# Mutating a nanobody against molybdopterin biosynthesis protein MoaE

The target, MoaE from Aspergillaceae: MRVVEPPAGVRTALSKISSPNAGANILFLGTTRNSFEDRPVSTLSYTAYPPLALKTLSKIAEDAVTKHGLLGVVIGHRLGDVPIGESSIVIAVSAGHRGAAWRAGEEVLEECKEKAEIWKREVFVDGEGEWRANRDRDAEGKLKVVQG

The starting nanobody (numbered sequentially, as is the target): QVQLVESGGGSVQAGGSLRLSCAASGSTSRILAMGWFRQAPGKEREGVAALMTFAGYTYYANSVKGRFTVSLDNAKNTVYLQMNSLKPEDTALYYCAAMVTPADFGINPKNYDYWGQGTQVTVSA

Computed backbone of the complex, before any changes:
């Protein structure tokens, strides 16, 4: 299980979740898109407080294993600049069957976005955005309402 | 649990300077950002300045840019607000706040979890 790691490849993540009892392996890659709100993006920049972020990601992974009966979970998140088309987050999950794998994969991703102490900032061609938490949009990309 | 105690408020003539302090105690290792907010009588609380404690990034309201500076002394778990070129419209009760639950970085008061009791700043013409 990995949390807030140096760039580790997809091959490493899949190897770490491998199990002879796994009938399902799923992989999610969050990649940098070339635009944000119709403005061209050159890169996304990420920062985090690693001691807290590592604890949070580990708890998310542990809870998912218990809740869904997973065989393996890997969460990796890159820091610094992540160019267009490169992955910022890798989530790999293995389970006995596909239902648990899919449900857990989606839940782990949403929990990471909701809870992890990781911020992002767009670097546009003509300027920089503000530091935002990774939970600013729902699964369909719609902006969430900030509540107090 | 985090406790915040502001100090340094007072009265000053327009054009003068004050430095506010906010000492944090308790579970301070959980603090992700510190912010300064203010509320004048009959007005809503508004954000003034903020600092991302682990990365040094800062954010300022447009009304205070160039006049106010936020800074952090990690050894003392104390954040400061240096206020220069003060104006009568800066008169308000100033609050310190801490973010421990991840939220967008900035000066939105709804993103801050712990609050001090406030210190009064009065700027006379």
């Amino acid at each position: 299980m990995r949390v807030v790691e140096p760039p580790a490849g997809v091959r490493t993540a899949l190897s770490k979740i491998s199990s002879p009892n796994a009938g399902a392996n799923i992989l999610f890659l969050g990649t940098t898109r070339n635009s944000f709100e119709d403005r061209p993006v050159s890169t996304l920049s990420y920062t985090a407080y690693p001691p807290l972020a590592l604890k949070t990601l580990s708890k998310i992974a542990e809870d998912a294993v218990t809740k869904h009966g997973l065989l393996g979970v890997v969460i990796g998140h890159r820091l610094g600049d992540v160019p267009i088309g490169e992955s910022s987050i890798v989530i790999a999950v293995s389970a006995g069957h596909r239902g648990a794998a899919w449900r857990a994969g989606e839940e782990v991703l949403e929990e990471c976005k909701e809870k992890a102490e990781i911020w992002k900032r767009e670097v546009f061609v003509d300027g920089e955005g503000e530091w935002r938490a990774n939970r600013d949009r729902d699964a369909e990309g719609k902006l969430k309402v900030v509540q107090g | 649990q985090v406790q915040l105690v502001e100090s340094g408020g007072g009265s000053v003539q327009a054009g003068g300077s004050l430095r506010l302090s906010c000492a944090a105690s308790g579970s301070t290792s959980r603090i992700l950002a510190m912010g300064w907010f203010r509320q004048a009588p009959g007005k809503e609380r508004e954000g003034v300045a903020a600092l991302m404690t682990f990365a040094g990034y800062t954010y300022y309201a447009n009304s205070v840019k160039g006049r106010f500076t936020v800074s952090l002394d990690n050894a003392k778990n104390t954040v400061y607000l240096q206020m220069n070129s003060l104006k009568p419209e800066d008169t308000a009760l100033y609050y310190c706040a801490a973010m421990v639950t991840p939220a967008d970085f900035g000066i939105n008061p709804k993103n801050y979890d712990y609050w001090g009791q406030g210190t009064q700043v009065t700027v006379s013409a």

All structures and binding changes here are computed predictions, not measurements.

## p.Pro102Gln

Pro102, in the binder's CDR3, lies against target Glu117 and Trp119, and its backbone hydrogen-bonds to Arg135. With p.Pro102Gln, predicted affinity rises.

Glutamine keeps these contacts, reaches Ala133 and hydrogen-bonds to the backbone of target Ile118. Its amide can pair with the strand's backbone as proline's ring cannot, which plausibly explains the gain. Binder Asp104 also gains a salt bridge to Arg137, and Phe54 reaches Thr47. This mutant becomes the running best.

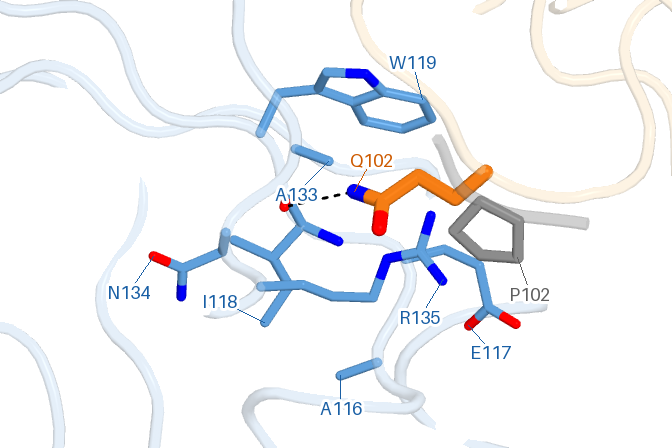
p.Pro102Gln near target Glu117, Ile118, Trp119 and Arg135, with the old side chain gray, the new one orange and the target's residues blue. Dashes in these pictures mark polar contacts in a single prediction; a bond that most other predictions lack is treated as absent in the text.

## p.Phe105Leu

Binder Phe105, in CDR3, rests on target Trp131, and their backbones are hydrogen-bonded. It seems that p.Phe105Leu is unfavorable to predicted binding.

Leucine preserves both interactions and also touches Trp119, so lost partners do not explain the drop. A flat aromatic ring may fit tryptophan better than a branched side chain does. Phe105 stays.

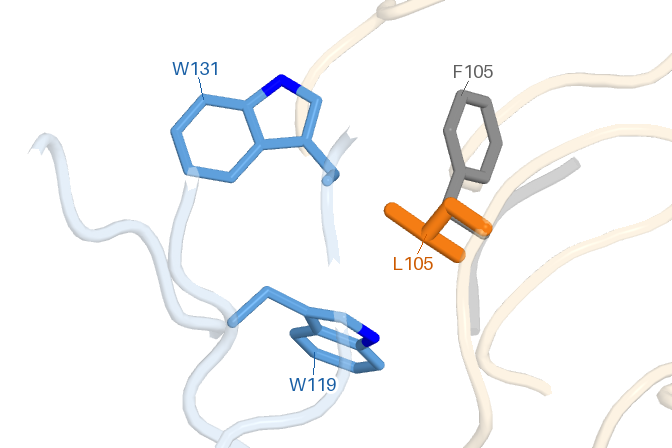
p.Phe105Leu beside target Trp119 and Trp131.

## p.Thr53Val/p.Phe105Leu

Binder Thr53, in CDR2, has no lasting contact with the target, while Phe105 lies on Trp131. With both replaced, the binder likely ranks below the running best in predicted binding.

Val53 also stays clear of the target, but its neighbors shift: Met52 loses Trp131, and Phe54 trades Thr47 and Trp119 for Pro50. Leu105 is unfavorable alone, so valine need not be responsible. Neither mutation is kept.

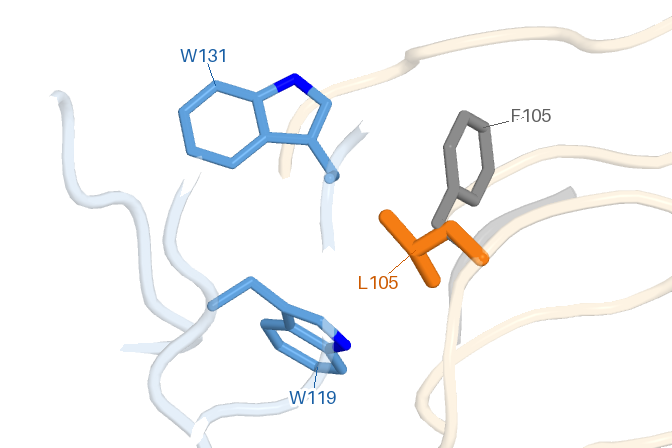
p.Phe105Leu in this double mutant, with target Trp119 and Trp131.

## p.Leu32Phe/p.Phe105Glu

Binder Leu32, in CDR1, contacts target Glu117 and Trp119, and Phe105 covers Trp131. This mutant is predicted to bind far less strongly than the running best.

No reliable binding arrangement emerges. Phenylalanine could crowd the space at position 32, and glutamate would put a charge against tryptophan's largely nonpolar surface, but their effects cannot be separated. Both are dropped.

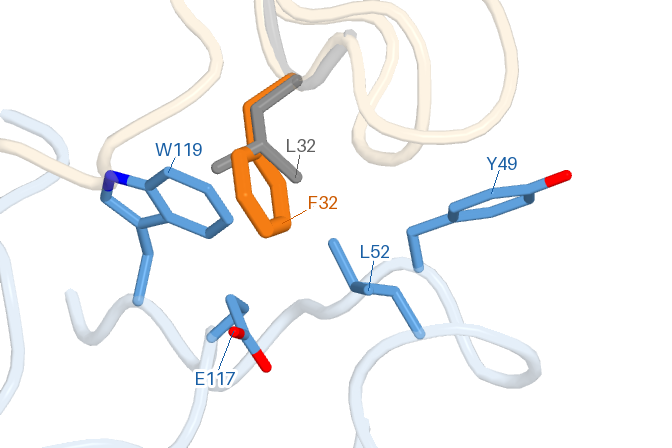
p.Leu32Phe laid onto the earlier design's pose, near target Tyr49, Leu52, Glu117 and Trp119.

## p.Tyr57Phe/p.Phe105Met

Binder Tyr57, in CDR2, touches target Thr47 and shares Trp131 with Phe105. With these two mutations, predicted binding goes down.

Phe57, lacking the hydroxyl, retains only Trp131. Met105 makes the same contacts as leucine did, again suggesting that hydrophobicity alone may not replace the ring. Binder Phe54 also loses Thr47, and Tyr59 loses Glu130. The running best is unchanged.

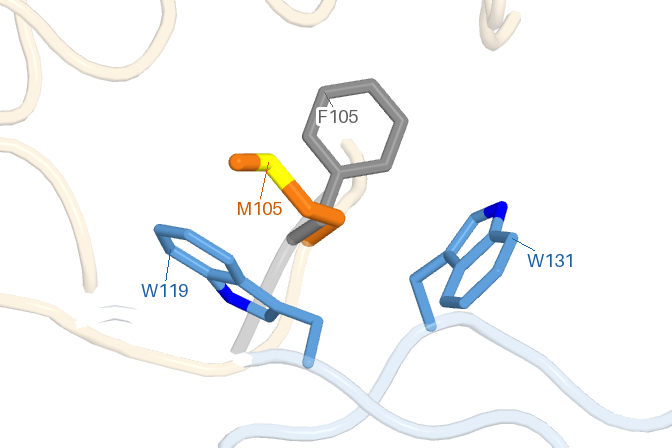
p.Phe105Met next to target Trp119 and Trp131.

## p.Tyr59Ile/p.Asp104Gln

Binder Tyr59, in CDR2, leans on target Glu130. Asp104, in CDR3, contacts Arg132, hydrogen-bonds to the Ala133 backbone and forms the salt bridge with Arg137. Replacing both lowers predicted affinity.

The mutant cannot be placed on the target with confidence. Neutral glutamine cannot form a salt bridge, and isoleucine lacks tyrosine's reach, so either could weaken the hold on this target loop. Neither is adopted.

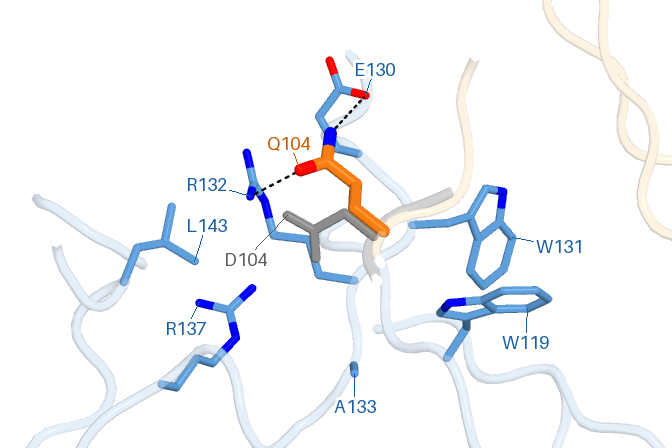
p.Asp104Gln with target Arg132, Ala133 and Arg137.

## p.Leu32Ile/p.Gln102Pro

Binder Leu32 and Gln102 both contact target Glu117 and Trp119, and Gln102 also hydrogen-bonds to Ile118 and Arg135. This pair of mutations appears unfavorable to predicted binding.

The nanobody docks differently, with Ile32 against target Thr47 and Trp131, and Pro102 against Gly80. Restoring proline undoes the earlier gain, but the starting design occupies the original site with proline, so isoleucine's branching near the backbone may contribute to the move. Both are discarded.

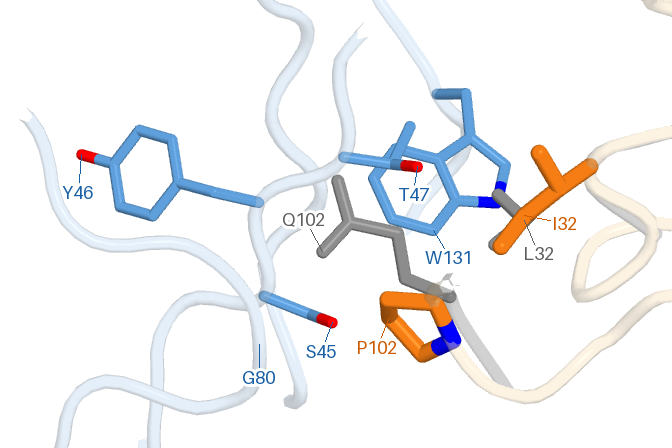
p.Leu32Ile/p.Gln102Pro, with the old binder laid onto the new pose near target Thr47, Gly80 and Trp131.

## p.Leu32Glu/p.Asp104Asn

Binder Leu32 sits against target Glu117 and Trp119, while Asp104 pairs with Arg137. With these mutations, the binder's predicted affinity likely ranks far below that of the running best.

Its position on the target is uncertain. Glu32 would bring a negative charge close to Glu117, and Asn104 keeps aspartate's shape while losing its charge. Both are plausible electrostatic penalties, and neither mutation is retained.

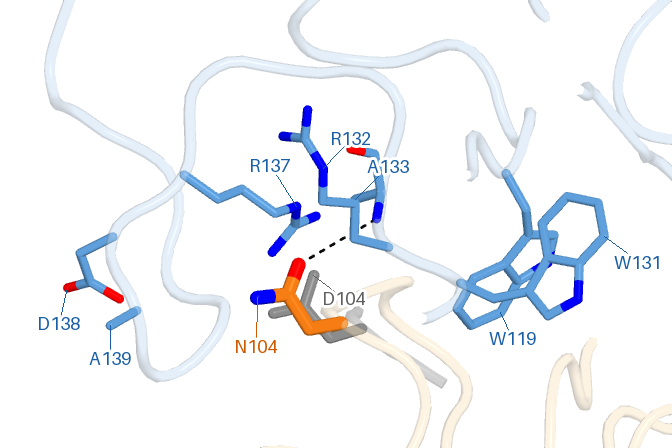
p.Asp104Asn near target Arg132, Ala133 and Arg137.

## p.Tyr57Gly

Binder Tyr57 spans target Thr47 and Trp131. The glycine mutant is predicted to bind less strongly than the running best.

Without a side chain, position 57 makes no persistent contact, and a new contact between binder Phe105 and target Trp119 does not compensate. This single mutation suggests that tyrosine supplies useful packing, although glycine may also loosen the loop. Tyr57 stays.

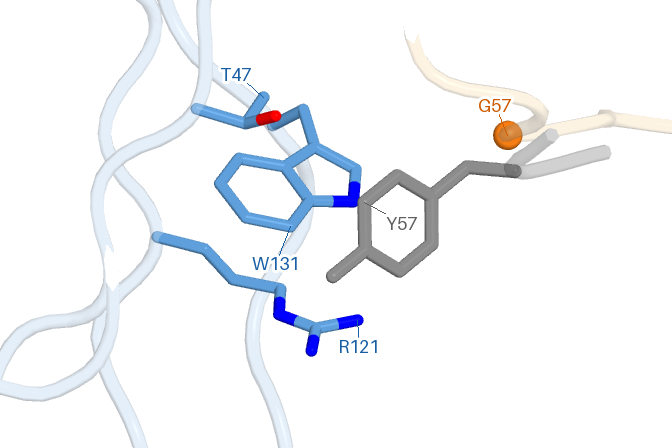
p.Tyr57Gly beside target Thr47, Arg121 and Trp131.

## p.Tyr57Arg/p.Asp104Phe

Binder Tyr57 rests on target Thr47 and Trp131, and Asp104 engages Arg132, Ala133 and Arg137. With this pair of mutations, predicted binding drops sharply.

The model finds no convincing placement. Arg57 would carry a positive charge near target Arg121, while Phe104 offers neither a salt bridge nor a side-chain hydrogen bond. Either could be costly, and both are set aside.

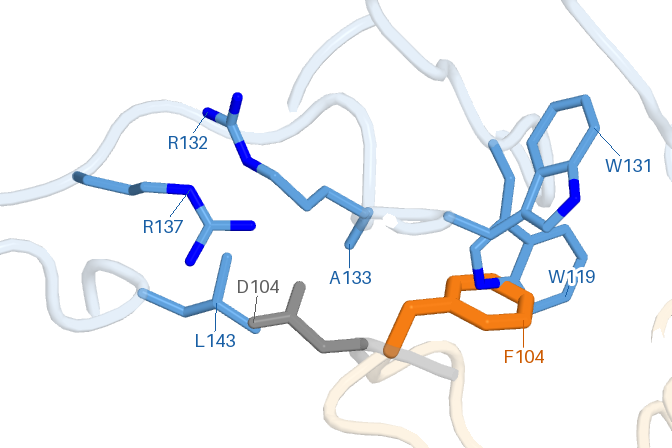
p.Asp104Phe laid onto the earlier design's pose, among target Arg132, Ala133 and Arg137.

## p.Leu32Met/p.Phe54Glu

Binder Leu32 touches target Glu117 and Trp119, and Phe54, in CDR2, lies against Thr47, Ala48, Tyr49 and Trp119. Through these two mutations, predicted affinity rises substantially.

Met32 keeps leucine's partners and extends to Tyr49 and Leu52, probably because its unbranched, flexible chain reaches farther. Glu54 contacts Tyr49, Pro50 and Pro51 at the start of a target helix, where negative charge is often well accommodated. Binder Ser29 also gains a backbone hydrogen bond to Tyr49. Neither mutation is tested alone, so the gain belongs to the pair. This mutant, which retains Gln102, becomes the running best.

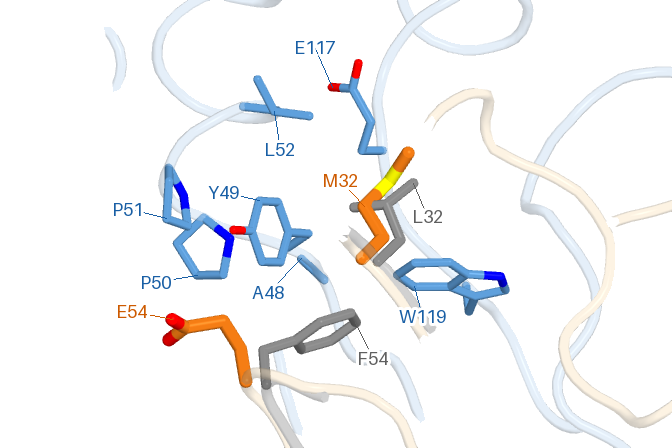
p.Leu32Met/p.Phe54Glu with target Tyr49, Pro50, Pro51, Leu52, Glu117 and Trp119.

## p.Tyr59Phe/p.Phe105Leu

In the running best, binder Tyr59 both touches and hydrogen-bonds to target Glu130, while Phe105 still rests on Trp131. It seems that mutating both is unfavorable to predicted binding.

Phe59 has no hydroxyl to offer Glu130 and contacts Trp131 instead. Binder Met52 trades Trp131 for Ala48, and Gln102 loses Glu117. The missing hydrogen bond may matter, but Leu105 could account for the decline. Neither is kept.

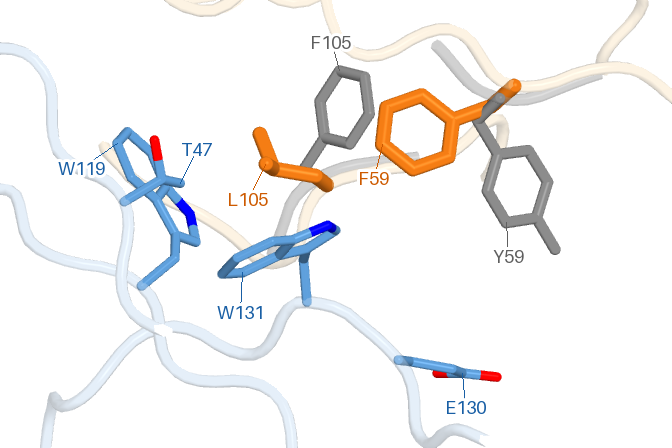
p.Tyr59Phe/p.Phe105Leu near target Trp119, Glu130 and Trp131.

## p.Ser29Val/p.Phe105Leu

Binder Ser29, in CDR1, hydrogen-bonds through its backbone to target Tyr49, and Phe105 contacts Trp131. With both mutations, the binder likely falls below the running best in predicted affinity.

Val29 keeps the bond, which needs no particular side chain. The losses lie nearer Leu105, making it the likelier cause: binder Met52 leaves Trp131, and Tyr59 leaves Glu130. The running best stands.

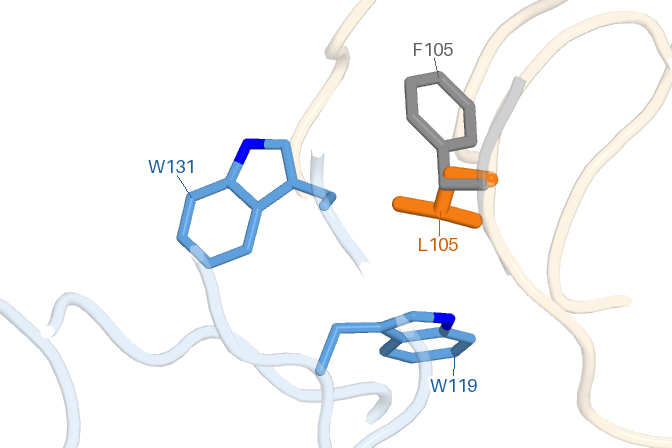
p.Phe105Leu in this mutant, beside target Trp119 and Trp131.

## p.Arg30Asn/p.Phe105Leu

Binder Arg30, in CDR1, only grazes target Tyr49 and Leu52, whereas Phe105 sits on Trp131. This mutant is expected to bind much less strongly than the running best.

Asn30 settles against Leu52, but binder Glu54 loses Pro51, Met52 loses Trp131, and Tyr59 loses its hydrogen bond to Glu130. The drop exceeds those of the other Leu105 mutants, hinting that Arg30 matters in a way its slight contacts do not explain. Both mutations are rejected.

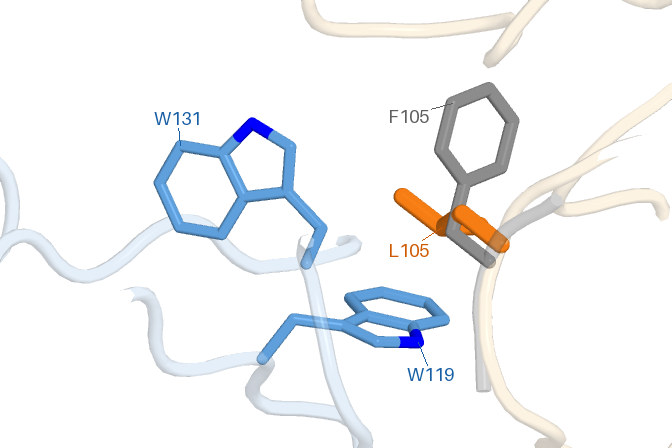
p.Phe105Leu in this mutant, facing target Trp119 and Trp131.

## p.Met52Ile/p.Tyr57Trp

Binder Met52, in CDR2, contacts target Thr47, Trp119 and Trp131, and Tyr57 shares Thr47 and Trp131. With these mutations, predicted binding goes far down.

No dependable arrangement is found. Shorter, branched isoleucine and bulkier tryptophan may fit this shared surface poorly despite their hydrophobicity, though either could be the main cause. Neither is carried forward.

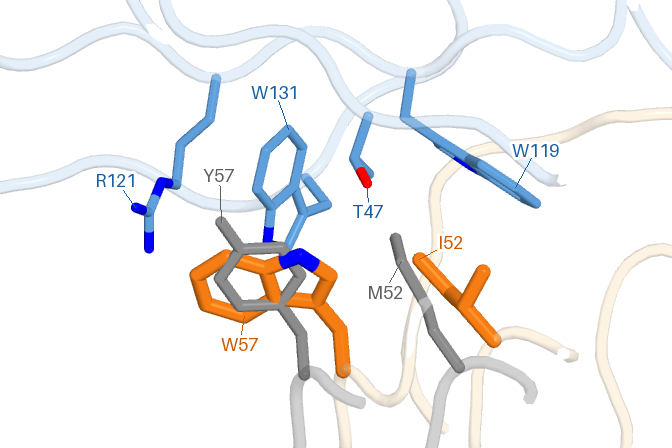
p.Met52Ile/p.Tyr57Trp around target Thr47, Trp119, Arg121 and Trp131.

## p.Ile31Pro/p.Tyr59Trp

Binder Ile31, in CDR1, makes a backbone hydrogen bond to target Tyr49, and Tyr59 hydrogen-bonds to Glu130. Replacing both reduces predicted affinity greatly.

Pro31 and Trp59 merely brush these partners. Proline lacks a backbone NH and restricts the loop, which may explain why the Tyr49 bond passes from binder Ser29 to Arg30, Met32 loses Leu52, and Glu54 loses Pro51. Tryptophan, meanwhile, lacks tyrosine's hydroxyl. Both mutations are dropped.

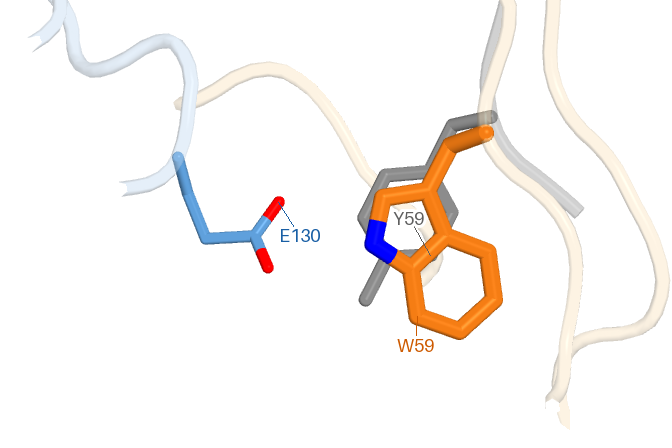
p.Tyr59Trp beside target Glu130.

## What MoaE wants from a binder

The best design is p.Leu32Met/p.Phe54Glu/p.Pro102Gln: QVQLVESGGGSVQAGGSLRLSCAASGSTSRIMAMGWFRQAPGKEREGVAALMTEAGYTYYANSVKGRFTVSLDNAKNTVYLQMNSLKPEDTALYYCAAMVTQADFGINPKNYDYWGQGTQVTVSA

It is predicted to bind far better than the starting nanobody, with moderate confidence in the modelled interface.

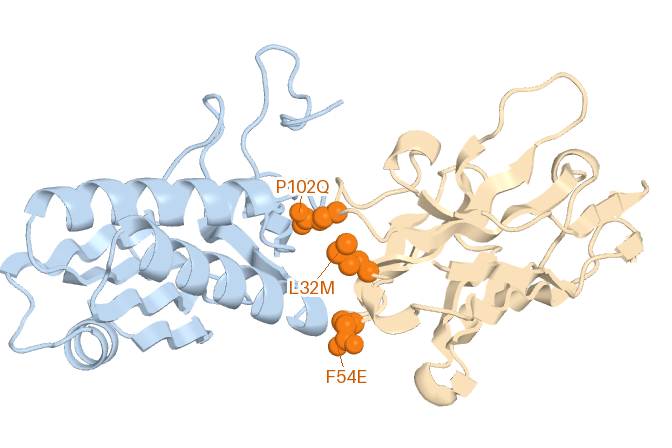
The whole final complex, with the target pale blue, the binder pale orange and the side chains that differ from the start as orange spheres.

The predictions favor close packing around target Trp119 and Trp131, with flexible methionines at binder positions 32 and 52 and aromatic rings at Tyr57 and Phe105. Met32 and Glu54, favored as a pair, extend the interface across target Tyr49 to Leu52.

They also favor well-matched polar groups: Gln102's amide for the target's Ile118 backbone, Asp104's negative charge for Arg137, and Tyr59's hydroxyl for Glu130. The backbones of binder Ser29 and Ile31 hold Tyr49, while those of Ala103 and Phe105 hold Trp119 and Trp131.

The clearest changes to avoid are leucine at 105, glycine at 57 and proline at 102, each disfavored in a single-mutation comparison. More tentatively, because the evidence comes from double mutants, the predictions discourage neutralizing Asp104, replacing Arg30, Met52 or Tyr59, adding charge or bulk at 32 or 57, and placing proline at 31.